This site on a bacterial DUF2190 family protein offers an antibody little to grip. It is mostly loops rich in alanine and threonine, interspersed with aspartates, so a binder has to cover small side chains while accommodating polar groups and negative charge.

Target sequence: MATNYIQPGEVMDYTASADISSGDVVVVGARVGVALNDIANGETGPVQVSGVFELPKDTAVALSQGALAYWDATAGNIDDTNTNPYAGYVFEDAAAADATVKIKLNG

Starting antibody Fv: VH: QVQLLQGGAGLLKPSETLSLTCAVYGGSFSSYVWSWIRQPPGKGLEWIGEINGLGYTNYNPSLESRISISVDTSKNQVFLRVRFVTAADTAVYFCSGQPIKNVGFRGFEIWGQGTMVTVSS VL: DIVMTQSPLSLPVTPGEPASISCRSSQSFQRKNSPDPLVWYLQKPGQAPHLLIYLASNRFSGVPGRFSGSGSGTDFTLKISRVEVEDVGVYYCMQRHNNVYTFGQGTKLEIK

Structure prediction before any mutation:
């Protein structure tokens, strides 16, 4: 085992700058995670940064399995706009009209 | 039915700050993205920027350095500030909204009546 | 920068006649297996704009059937099969790209 190993890295401690509800997508620098608990403004709580999550999707955009996906924080949905925070890759095909998409976070 | 009532500014001098208010009635404030759009007299529409109920914004890059959009969710109000105005900022200013679930495919579904702002030369 | 170019800029029409308005974008935003995100508005005199067509061809609720949209990629068209006096105003196309909305310069439809 490497002496610089710390943890599996699936959950990070995140200090909220606004009230966050469990299940919310949280922008962390250039990427996102999903809050596992309610996190009050100024408090620190767990944000999942791995795993597959079903997230809201832009209903004008089809996304193919394996495509890179990004989080539009203003619209609160996933699309293909690569200047937005990286969310992960598309886990299963999503048709344009689908309201959600399964994302492998940070994969 | 969501309705938008605009208030604020009328006549400004150059270099002053334009401040506009858009009050939202009916429906859920947080389920919409709110935009400001302006139209100089006799000219076309220009999108200024947008904001959601969590305070996330996107601005037109051409105006970004002078623009501030904010919300007061306790009062269901959206605000626009434009700093250092000139005669080029003379326009009718509209607030507008779109349901968050329709972002990307429907455009601006709800419009205020517009507020005429004149910047004297 | 994205540019949306409309033609004609002025369109005088006799009531009962068809009208056609073109909108061209400087680049395509068409995505695979996805509709084009092109929107049309009408701004009647003294009013705020209102939504006519979304996703290039879908009529918004309450829009009369004489309005239709078509096109893809970079070239889009709004058609009015039989112009009525109430259709007077300025027509705008619009697209969203990288979280920024861009309008065409407008087409003024007038009764001659």
């Amino acid at each position: 085992m490497a002496t610089n190993y710390i943890q599996p890295g699936e959950v990070m401690d995140y200090t909220a700058s606004a009230d966050i509800s469990s299940g919310d997508v949280v922008v962390v620098g250039a990427r996102v995670g999903v809050a596992l608990n309610d996190i009050a403004n100024g408090e620190t709580g767990p944000v999942q940064v791995s795993g597959v999550f079903e997230l809201p999707k832009d209903t004008a955009v089809a996304l193919s399995q394996g495509a890179l996906a990004y989080w539009d924080a203003t619209a609160g949905n996933i699309d293909d706009t690569n200047t937005n925070p990286y969310a992960g890759y598309v886990f299963e095909d999503a048709a344009a009209a689908d309201a959600t998409v399964k994302i492998k976070l940070n994969g | 039915q969501v309705q938008l009532l605009q208030g604020g500014a009328g006549l400004l001098k150059p270099s002053e700050t334009l401040s506009l208010t858009c009050a939202v009635y009916g429906g859920s404030f947080s389920s919409y993205v709110w935009s400001w759009i302006r139209q100089p007299p006799g000219k076309g529409l220009e999108w200024i920027g947008e904001i959601n109920g969590l305070g996330y914004t996107n601005y037109n890059p051409s105006l970004e350095s002078r623009i501030s959009i904010s919300v007061d969710t306790s009062k269901n109000q959206v605000f626009l500030r434009v700093r250092f105005v000139t005669a080029a900022d003379t326009a009718v200013y509209f607030c507008s909204g779109q349901p968050i679930k329709n972002v990307g495919f429907r455009g601006f579904e709800i419009w205020g009546q517009g507020t005429m702002v004149t910047v004297s030369s | 920068d994205i540019v949306m170019t409309q033609s004609p800029l002025s369109l005088p029409v006799t009531p009962g006649e068809p009208a056609s308005i073109s909108c061209r974008s400087s680049q395509s935003f068409q995505r695979k297996n996805s509709p084009d995100p092109l929107v049309w508005y009408l701004q009647k005199p003294g009013q705020a704009p209102h939504l006519l067509i979304y996703l290039a061809s879908n009529r918004f609720s309450g829009v009369p059937g004489r309005f239709s949209g078509s096109g893809s990629g970079t070239d889009f068209t709004l058609k009015i099969s039989r112009v009525e006096v109430e259709d007077v105003g300025v027509y705008y196309c619009m697209q969203r790209h990288n979280n920024v909305y861009t309008f065409g310069q407008g087409t003024k439809l007038e009764i001659k």

Structures and outcomes alike are computed rather than measured, with each change in binding reflecting how a model judges that variant's interface. Numbering runs sequentially along each chain. Antibody residues are labelled heavy or light, and each trial is compared with the reference, the best design so far.

At the start, heavy CDR-H2 covers target Ala73 and Thr74, while CDR-H3 reaches target Thr59, Ala60 and Ala75. The light chain meets target Val61, Ala62, Asp72, Asp80 and Asn84.

## Trial 1: CDR-H2 and CDR-L1

Heavy Tyr56Leu + heavy Thr57Ser + light Ser34Glu is expected to be a much weaker binder. In the reference, heavy Tyr56 lies against target Ala73 and Thr74, heavy Thr57 grazes that threonine, and light Ser34 hydrogen-bonds to the backbone of target Ala62. The variant cannot be placed reliably, and the three effects cannot be separated.

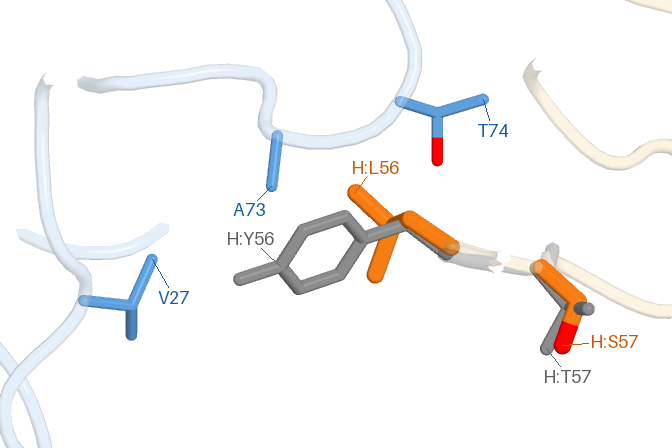
Heavy Tyr56Leu + Thr57Ser is laid onto the reference pose near target Val27, Ala73 and Thr74, with old side chains gray, new ones orange and target residues blue. Dashes in these pictures mark polar contacts in a single prediction; the text goes by what most predictions agree on, which may be fewer bonds.

## Trial 2: Light 34, 96 and 98

Light Ser34Asn + Arg96Leu + Asn98Asp is a far poorer predicted binder, with no dependable pose. Leucine cannot keep light Arg96's salt bridge to target Asp72, and the serine's backbone hydrogen bond is also at risk. Light Asn98 only brushes target Thr81.

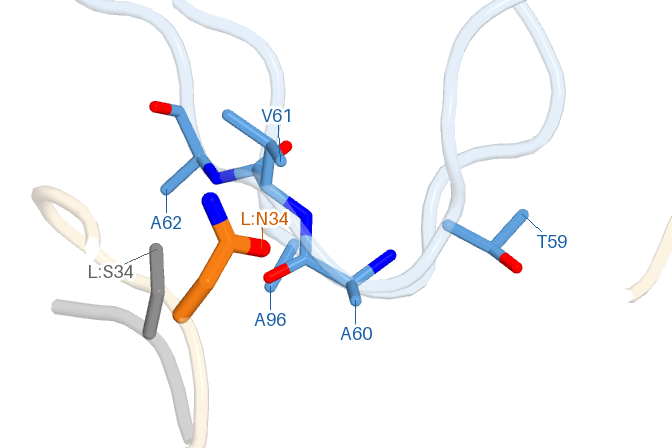
Light Ser34Asn is overlaid on the reference pose beside target Thr59 to Ala62 and Ala96.

## Trial 3: Heavy 101

Heavy Lys101Leu is expected to hurt badly, leaving the docking uncertain. The lysine makes only glancing contact with target Thr59, which does not explain the result. Its charge may matter near this acidic surface, or it may support the shape of CDR-H3.

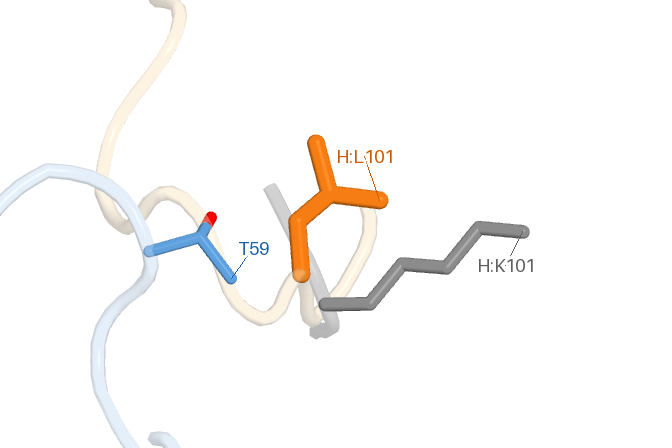
Heavy Lys101Leu is overlaid on the reference pose near target Thr59.

## Trial 4: Heavy 33 and 101, light 96

Heavy Val33Pro + heavy Lys101Glu + light Arg96Lys gives a much poorer predicted binder that finds no settled position. Proline constrains the backbone where valine rests on target Thr74, glutamate reverses a charge, and lysine shortens the reach toward target Asp72. Any of these could contribute.

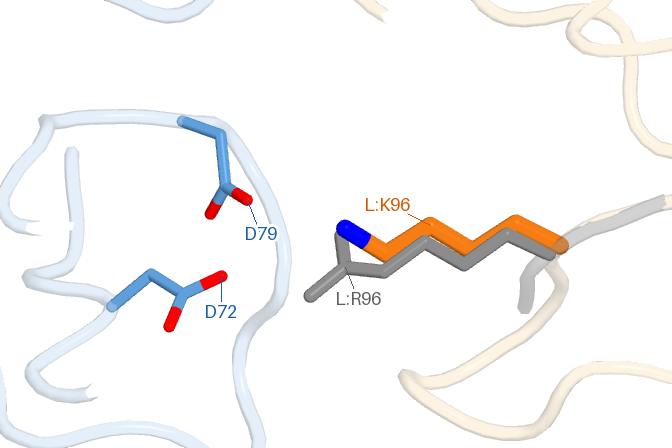
Light Arg96Lys is overlaid on the reference pose with target Asp72 and Asp79.

## Trial 5: Light 32, 33 and 35

Light Lys32Thr + Asn33Gln + Pro35Phe is expected to hurt severely. The original residues only skim target Ala60, Ala62 and Ala96, and the variant has no trustworthy pose. Altered loop shape or lost positive charge might be responsible, but the contacts cannot say.

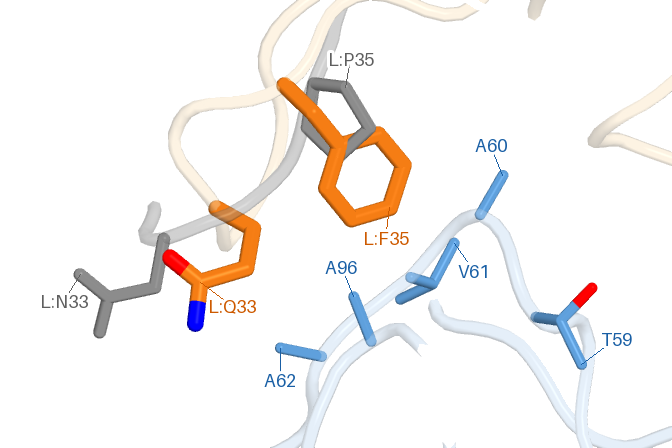
Light Pro35Phe + Asn33Gln is shown with target Thr59 to Ala62 and Ala96.

## Trial 6: Heavy 33

Heavy Val33Thr is expected to bind about as well as the reference. Valine's packing against target Thr74 gives way to faint contact with Thr74 and Ala75, while heavy Tyr56 gains a hydrogen bond to the backbone of target Val27. These may offset each other. The starting design remains the reference.

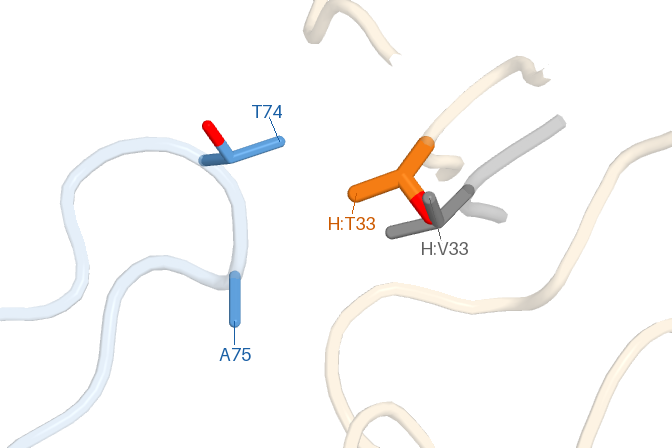
Heavy Val33Thr is shown beside target Thr74 and Ala75.

## Trial 7: Heavy 56 and 57

With heavy Tyr56Lys + Thr57Phe, the design is expected to be a far weaker binder, and its placement is unresolved. A flexible, charged chain replaces the ring covering target Ala73 and Thr74, and a bulky neighbor arrives. As in trial 1, losing the tyrosine is a plausible but unisolated cause.

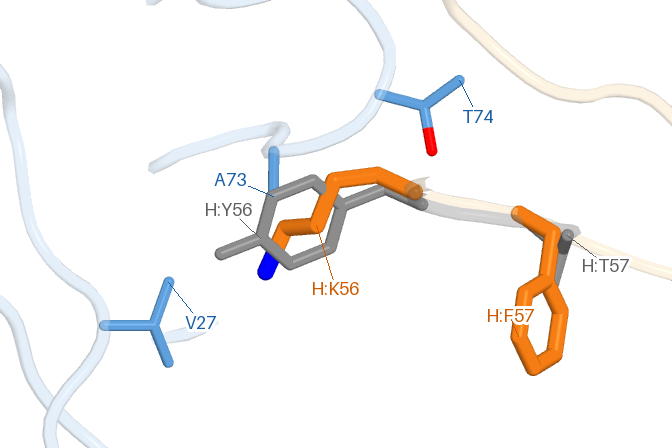
Heavy Tyr56Lys + Thr57Phe is overlaid on the reference pose near target Val27, Ala73 and Thr74.

## Trial 8: Heavy 103 and 106, light 33

Heavy Val103Arg + heavy Arg106Lys + light Asn33Asp is expected to help. Heavy Arg103 keeps valine's packing on target Ala75 and adds a salt bridge to target Asp72. Heavy 106 still has no steady contact, and light 33 still grazes target Ala62 and Ala96. The bridge is a likely explanation, though untested alone. All three mutations enter the reference.

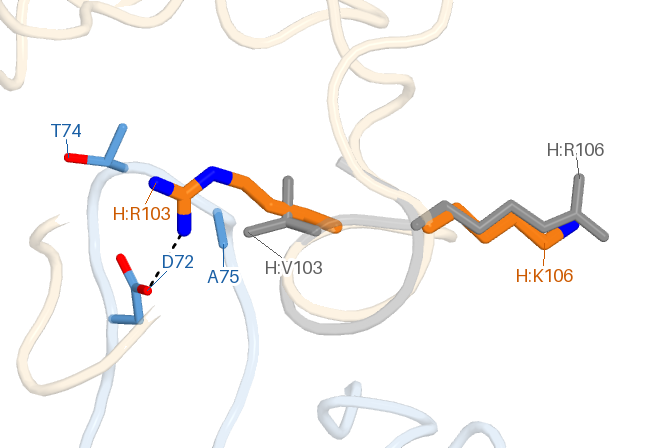
Heavy Val103Arg + Arg106Lys is shown with target Asp72, Thr74 and Ala75.

## Trial 9: Heavy 103 and 105

Heavy Arg103Asp + Phe105Tyr is a poorer predicted binder. Heavy 103 loses its contacts with target Asp72 and Ala75, and its backbone bonds to target Thr59 instead. Heavy Tyr105 leaves target Ala60, where phenylalanine rested. New contacts elsewhere, with target Val27, Thr59 and Ala60, apparently do not compensate.

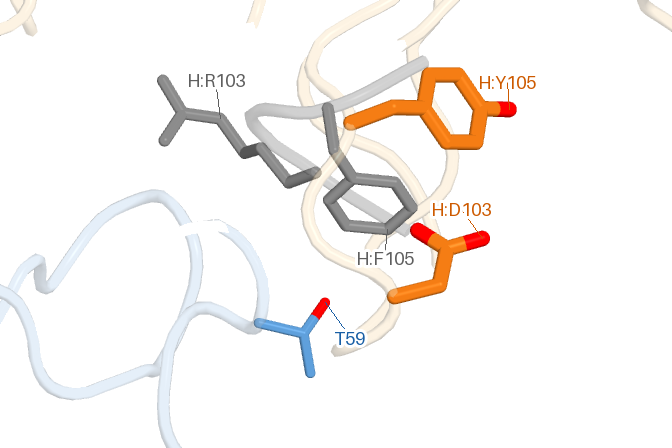
Heavy Arg103Asp + Phe105Tyr is shown near target Thr59, with the old binder laid onto the new pose.

## Trial 10: Heavy 105

Heavy Phe105Lys is expected to hurt. Lysine still contacts target Ala60 and adds packing and a hydrogen bond with target Thr59, while heavy Arg103 gains target Thr74. These gains do not explain the outcome. Phenylalanine may support the loop in a way that lysine, and perhaps tyrosine, cannot.

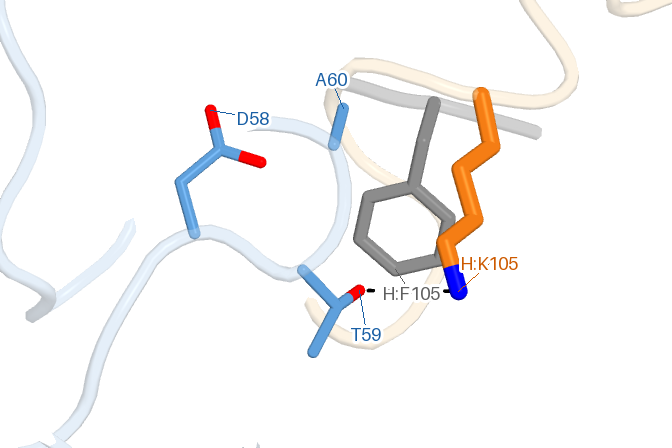
Heavy Phe105Lys is shown with target Asp58, Thr59 and Ala60.

## Trial 11: Heavy 50, 52 and 56

Heavy Glu50Tyr + Asn52Ala + Tyr56Met is expected to be a much weaker binder, with no clear docking arrangement. All three original residues press on target Thr74, and heavy Asn52 hydrogen-bonds to the backbone of target Ala73 and Thr74. Alanine's side chain cannot make those bonds, although the other mutations may matter as much.

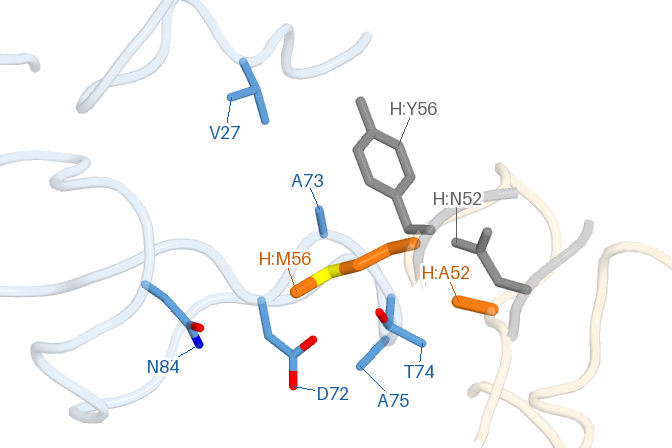
Heavy Tyr56Met + Asn52Ala is overlaid on the reference pose with target Val27, Asp72 to Ala75 and Asn84.

## Trial 12: Tryptophan at light 34

Light Ser34Trp alone makes a far poorer predicted binder, with no reliable pose. A large indole replaces the small hydroxyl-bearing residue bonded to the backbone of target Ala62. Both crowding and loss of that bond are plausible causes.

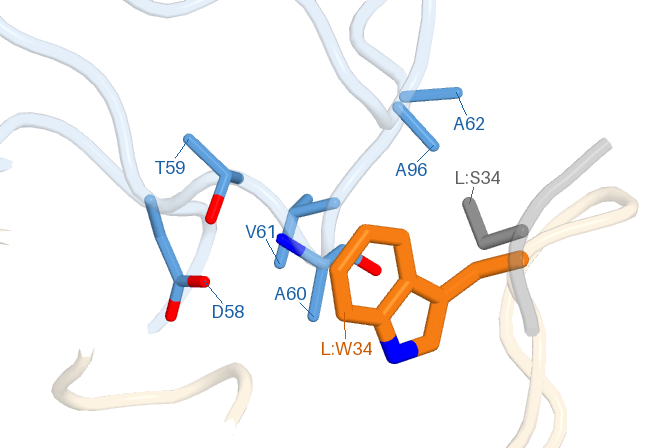
Light Ser34Trp is overlaid on the reference pose with target Asp58 to Ala62 and Ala96.

## Trial 13: Glycine at light 34

Light Ser34Gly is expected to hurt greatly. The hydrogen bond to target Ala62 disappears, leaving slight contact with target Ala60 and Ala96. Since glycine cannot crowd the site, the two single mutations together suggest that serine's hydroxyl itself matters.

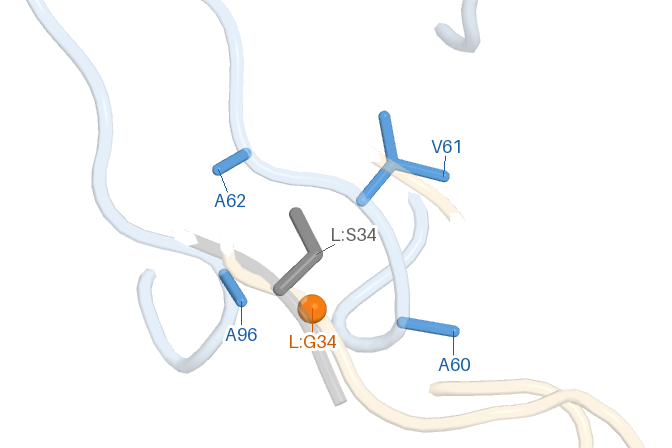
Light Ser34Gly is shown with target Ala60, Val61, Ala62 and Ala96.

## Trial 14: Light 35 and 98

Light Pro35Tyr + Asn98Asp is a better predicted binder. Where proline only skims target Ala60 and Ala96, tyrosine packs against both and forms a backbone-to-backbone hydrogen bond with Ala60. Unlike proline, it has a backbone NH to offer. Light 98 still only brushes target Thr81, so tyrosine is the likelier contributor, although trial 5 shows that a ring here is no guarantee. Both mutations are carried forward.

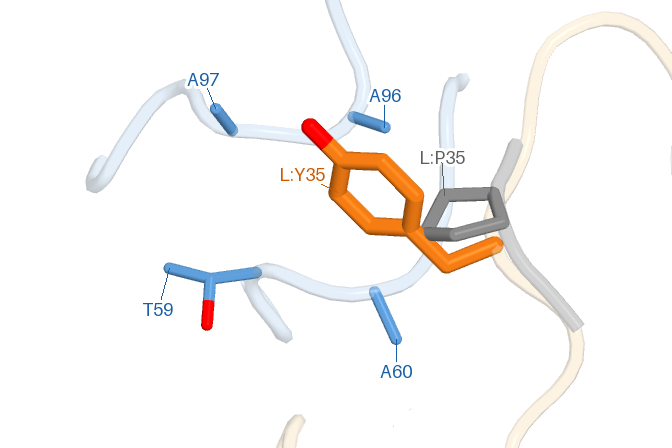
Light Pro35Tyr is shown with target Thr59, Ala60, Ala96 and Ala97.

## Trial 15: Light 34 and 99

Light Ser34Val + Asn99Asp is expected to be a much weaker binder, and no convincing pose emerges. Valine lacks the hydroxyl for target Ala62. Aspartate replaces the amide bonded to target Asn84, adding negative charge near target aspartates. Either change might suffice.

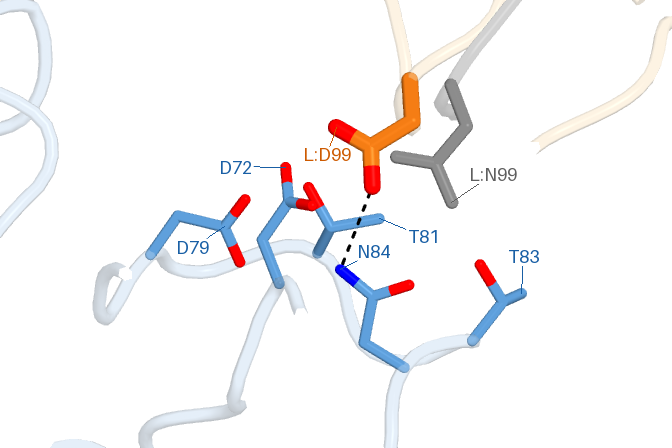
Light Asn99Asp is shown with target Asp72, Asp79, Thr81, Thr83 and Asn84.

## Trial 16: Heavy 100, light 35 and 98

Heavy Ile100Met + light Tyr35Asn + light Asp98Tyr is expected to hurt substantially. Heavy Met100 and light Tyr98 turn marginal contacts into packing on target Ala75 and Thr81, respectively, and light Arg96 gains a salt bridge to target Asp58. However, light Asn35 loses the backbone bond and most contact with target Ala60 and Ala96. That loss may outweigh the gains, suggesting that a free backbone NH is not enough.

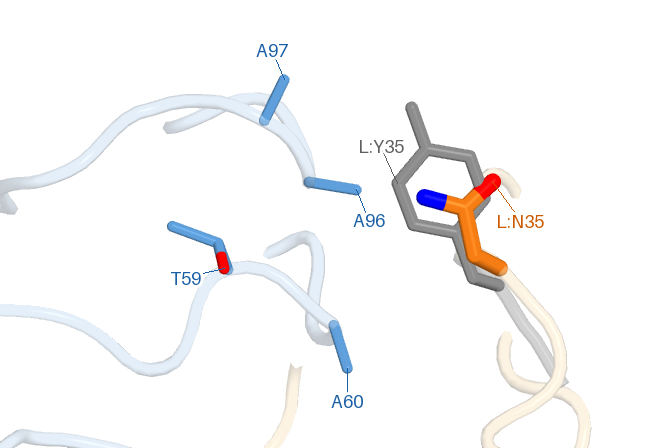
Light Tyr35Asn is shown with target Thr59, Ala60, Ala96 and Ala97.

## Trial 17: Heavy 58

Heavy Asn58Lys is expected to be a stronger binder. Lysine retains asparagine's hydrogen bond to target Thr74, packs against that residue and forms a salt bridge with target Asp72. Heavy Glu50 also gains a hydrogen bond to the threonine but sits close to the aspartate, a repulsion that the lysine may ease. This variant becomes the reference.

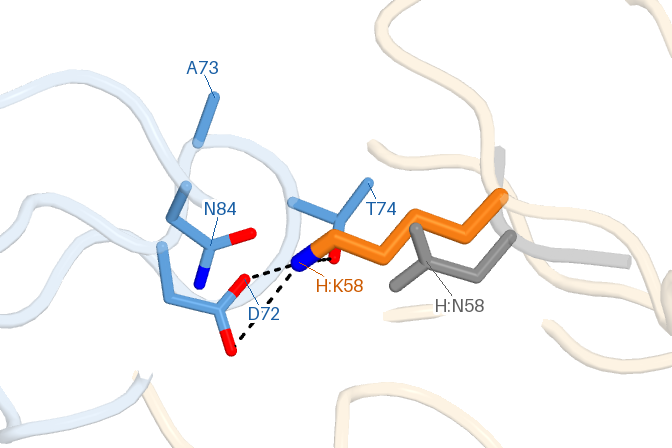
Heavy Asn58Lys is shown with target Asp72, Ala73, Thr74 and Asn84.

## Trial 18: Heavy 104, light 34 and 96

Heavy Gly104Ile + light Ser34Leu + light Arg96Val is a far poorer predicted binder that cannot be docked with confidence. Hydrophobic side chains replace three polar contact points: glycine's backbone bond to target Thr59, serine's bond to target Ala62 and arginine's bridge to target Asp72. The serine change alone could account for this.

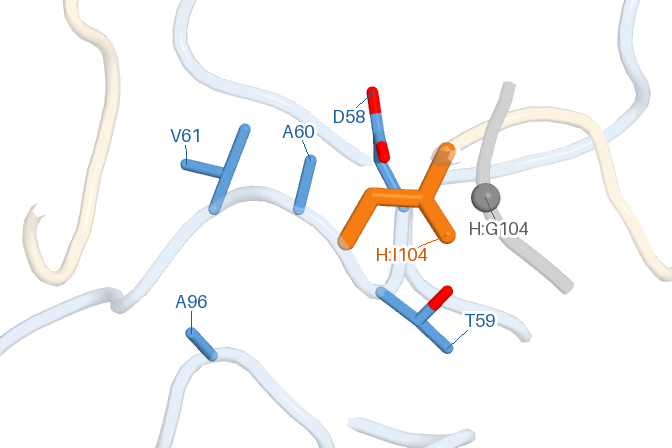
Heavy Gly104Ile is overlaid on the reference pose with target Asp58 to Val61 and Ala96.

## What the target wants

The best design comes from trial 17 and carries heavy Asn58Lys + Val103Arg + Arg106Lys and light Asn33Asp + Pro35Tyr + Asn98Asp. It is a far better predicted binder than the start, with a moderately confident interface.

Final sequence: VH: QVQLLQGGAGLLKPSETLSLTCAVYGGSFSSYVWSWIRQPPGKGLEWIGEINGLGYTKYNPSLESRISISVDTSKNQVFLRVRFVTAADTAVYFCSGQPIKNRGFKGFEIWGQGTMVTVSS VL: DIVMTQSPLSLPVTPGEPASISCRSSQSFQRKDSYDPLVWYLQKPGQAPHLLIYLASNRFSGVPGRFSGSGSGTDFTLKISRVEVEDVGVYYCMQRHDNVYTFGQGTKLEIK

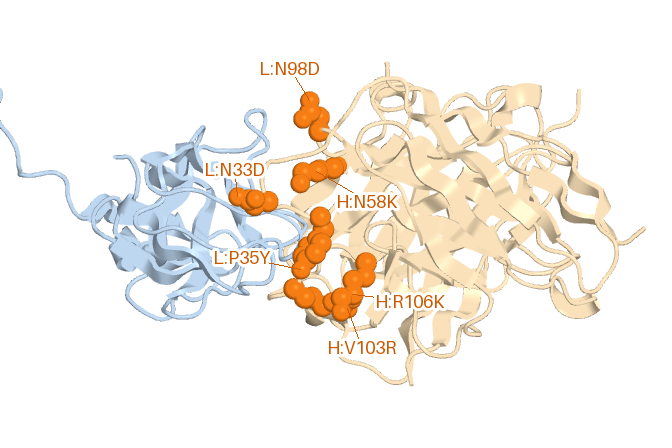
The final complex is shown with the target pale blue, the binder pale orange and the mutated side chains as orange spheres.

The predictions favor long, positive side chains facing target aspartates: heavy Lys58 and light Arg96 at Asp72, and light Arg31 at Asp80. Of these, only heavy Lys58 is tested alone. Heavy Arg103 is less certain, since its final contact is a backbone hydrogen bond to target Asn77 rather than its earlier salt bridge.

On the loops, they favor hydrogen bonds combined with close packing. Heavy Glu50, Asn52 and Tyr56 surround target Thr74, heavy Gly104 bonds to target Thr59, and light Asn99 to target Asn84. Light 34 appears to need serine's small hydroxyl for target Ala62, while light 35 suits a tyrosine across target Ala60 and Ala96.

They argue against replacing light Ser34, making heavy 101 hydrophobic or putting lysine in place of heavy Phe105, and more tentatively against losing heavy Tyr56. Extra contacts, or positive charge added just anywhere, do not ensure a better predicted binder.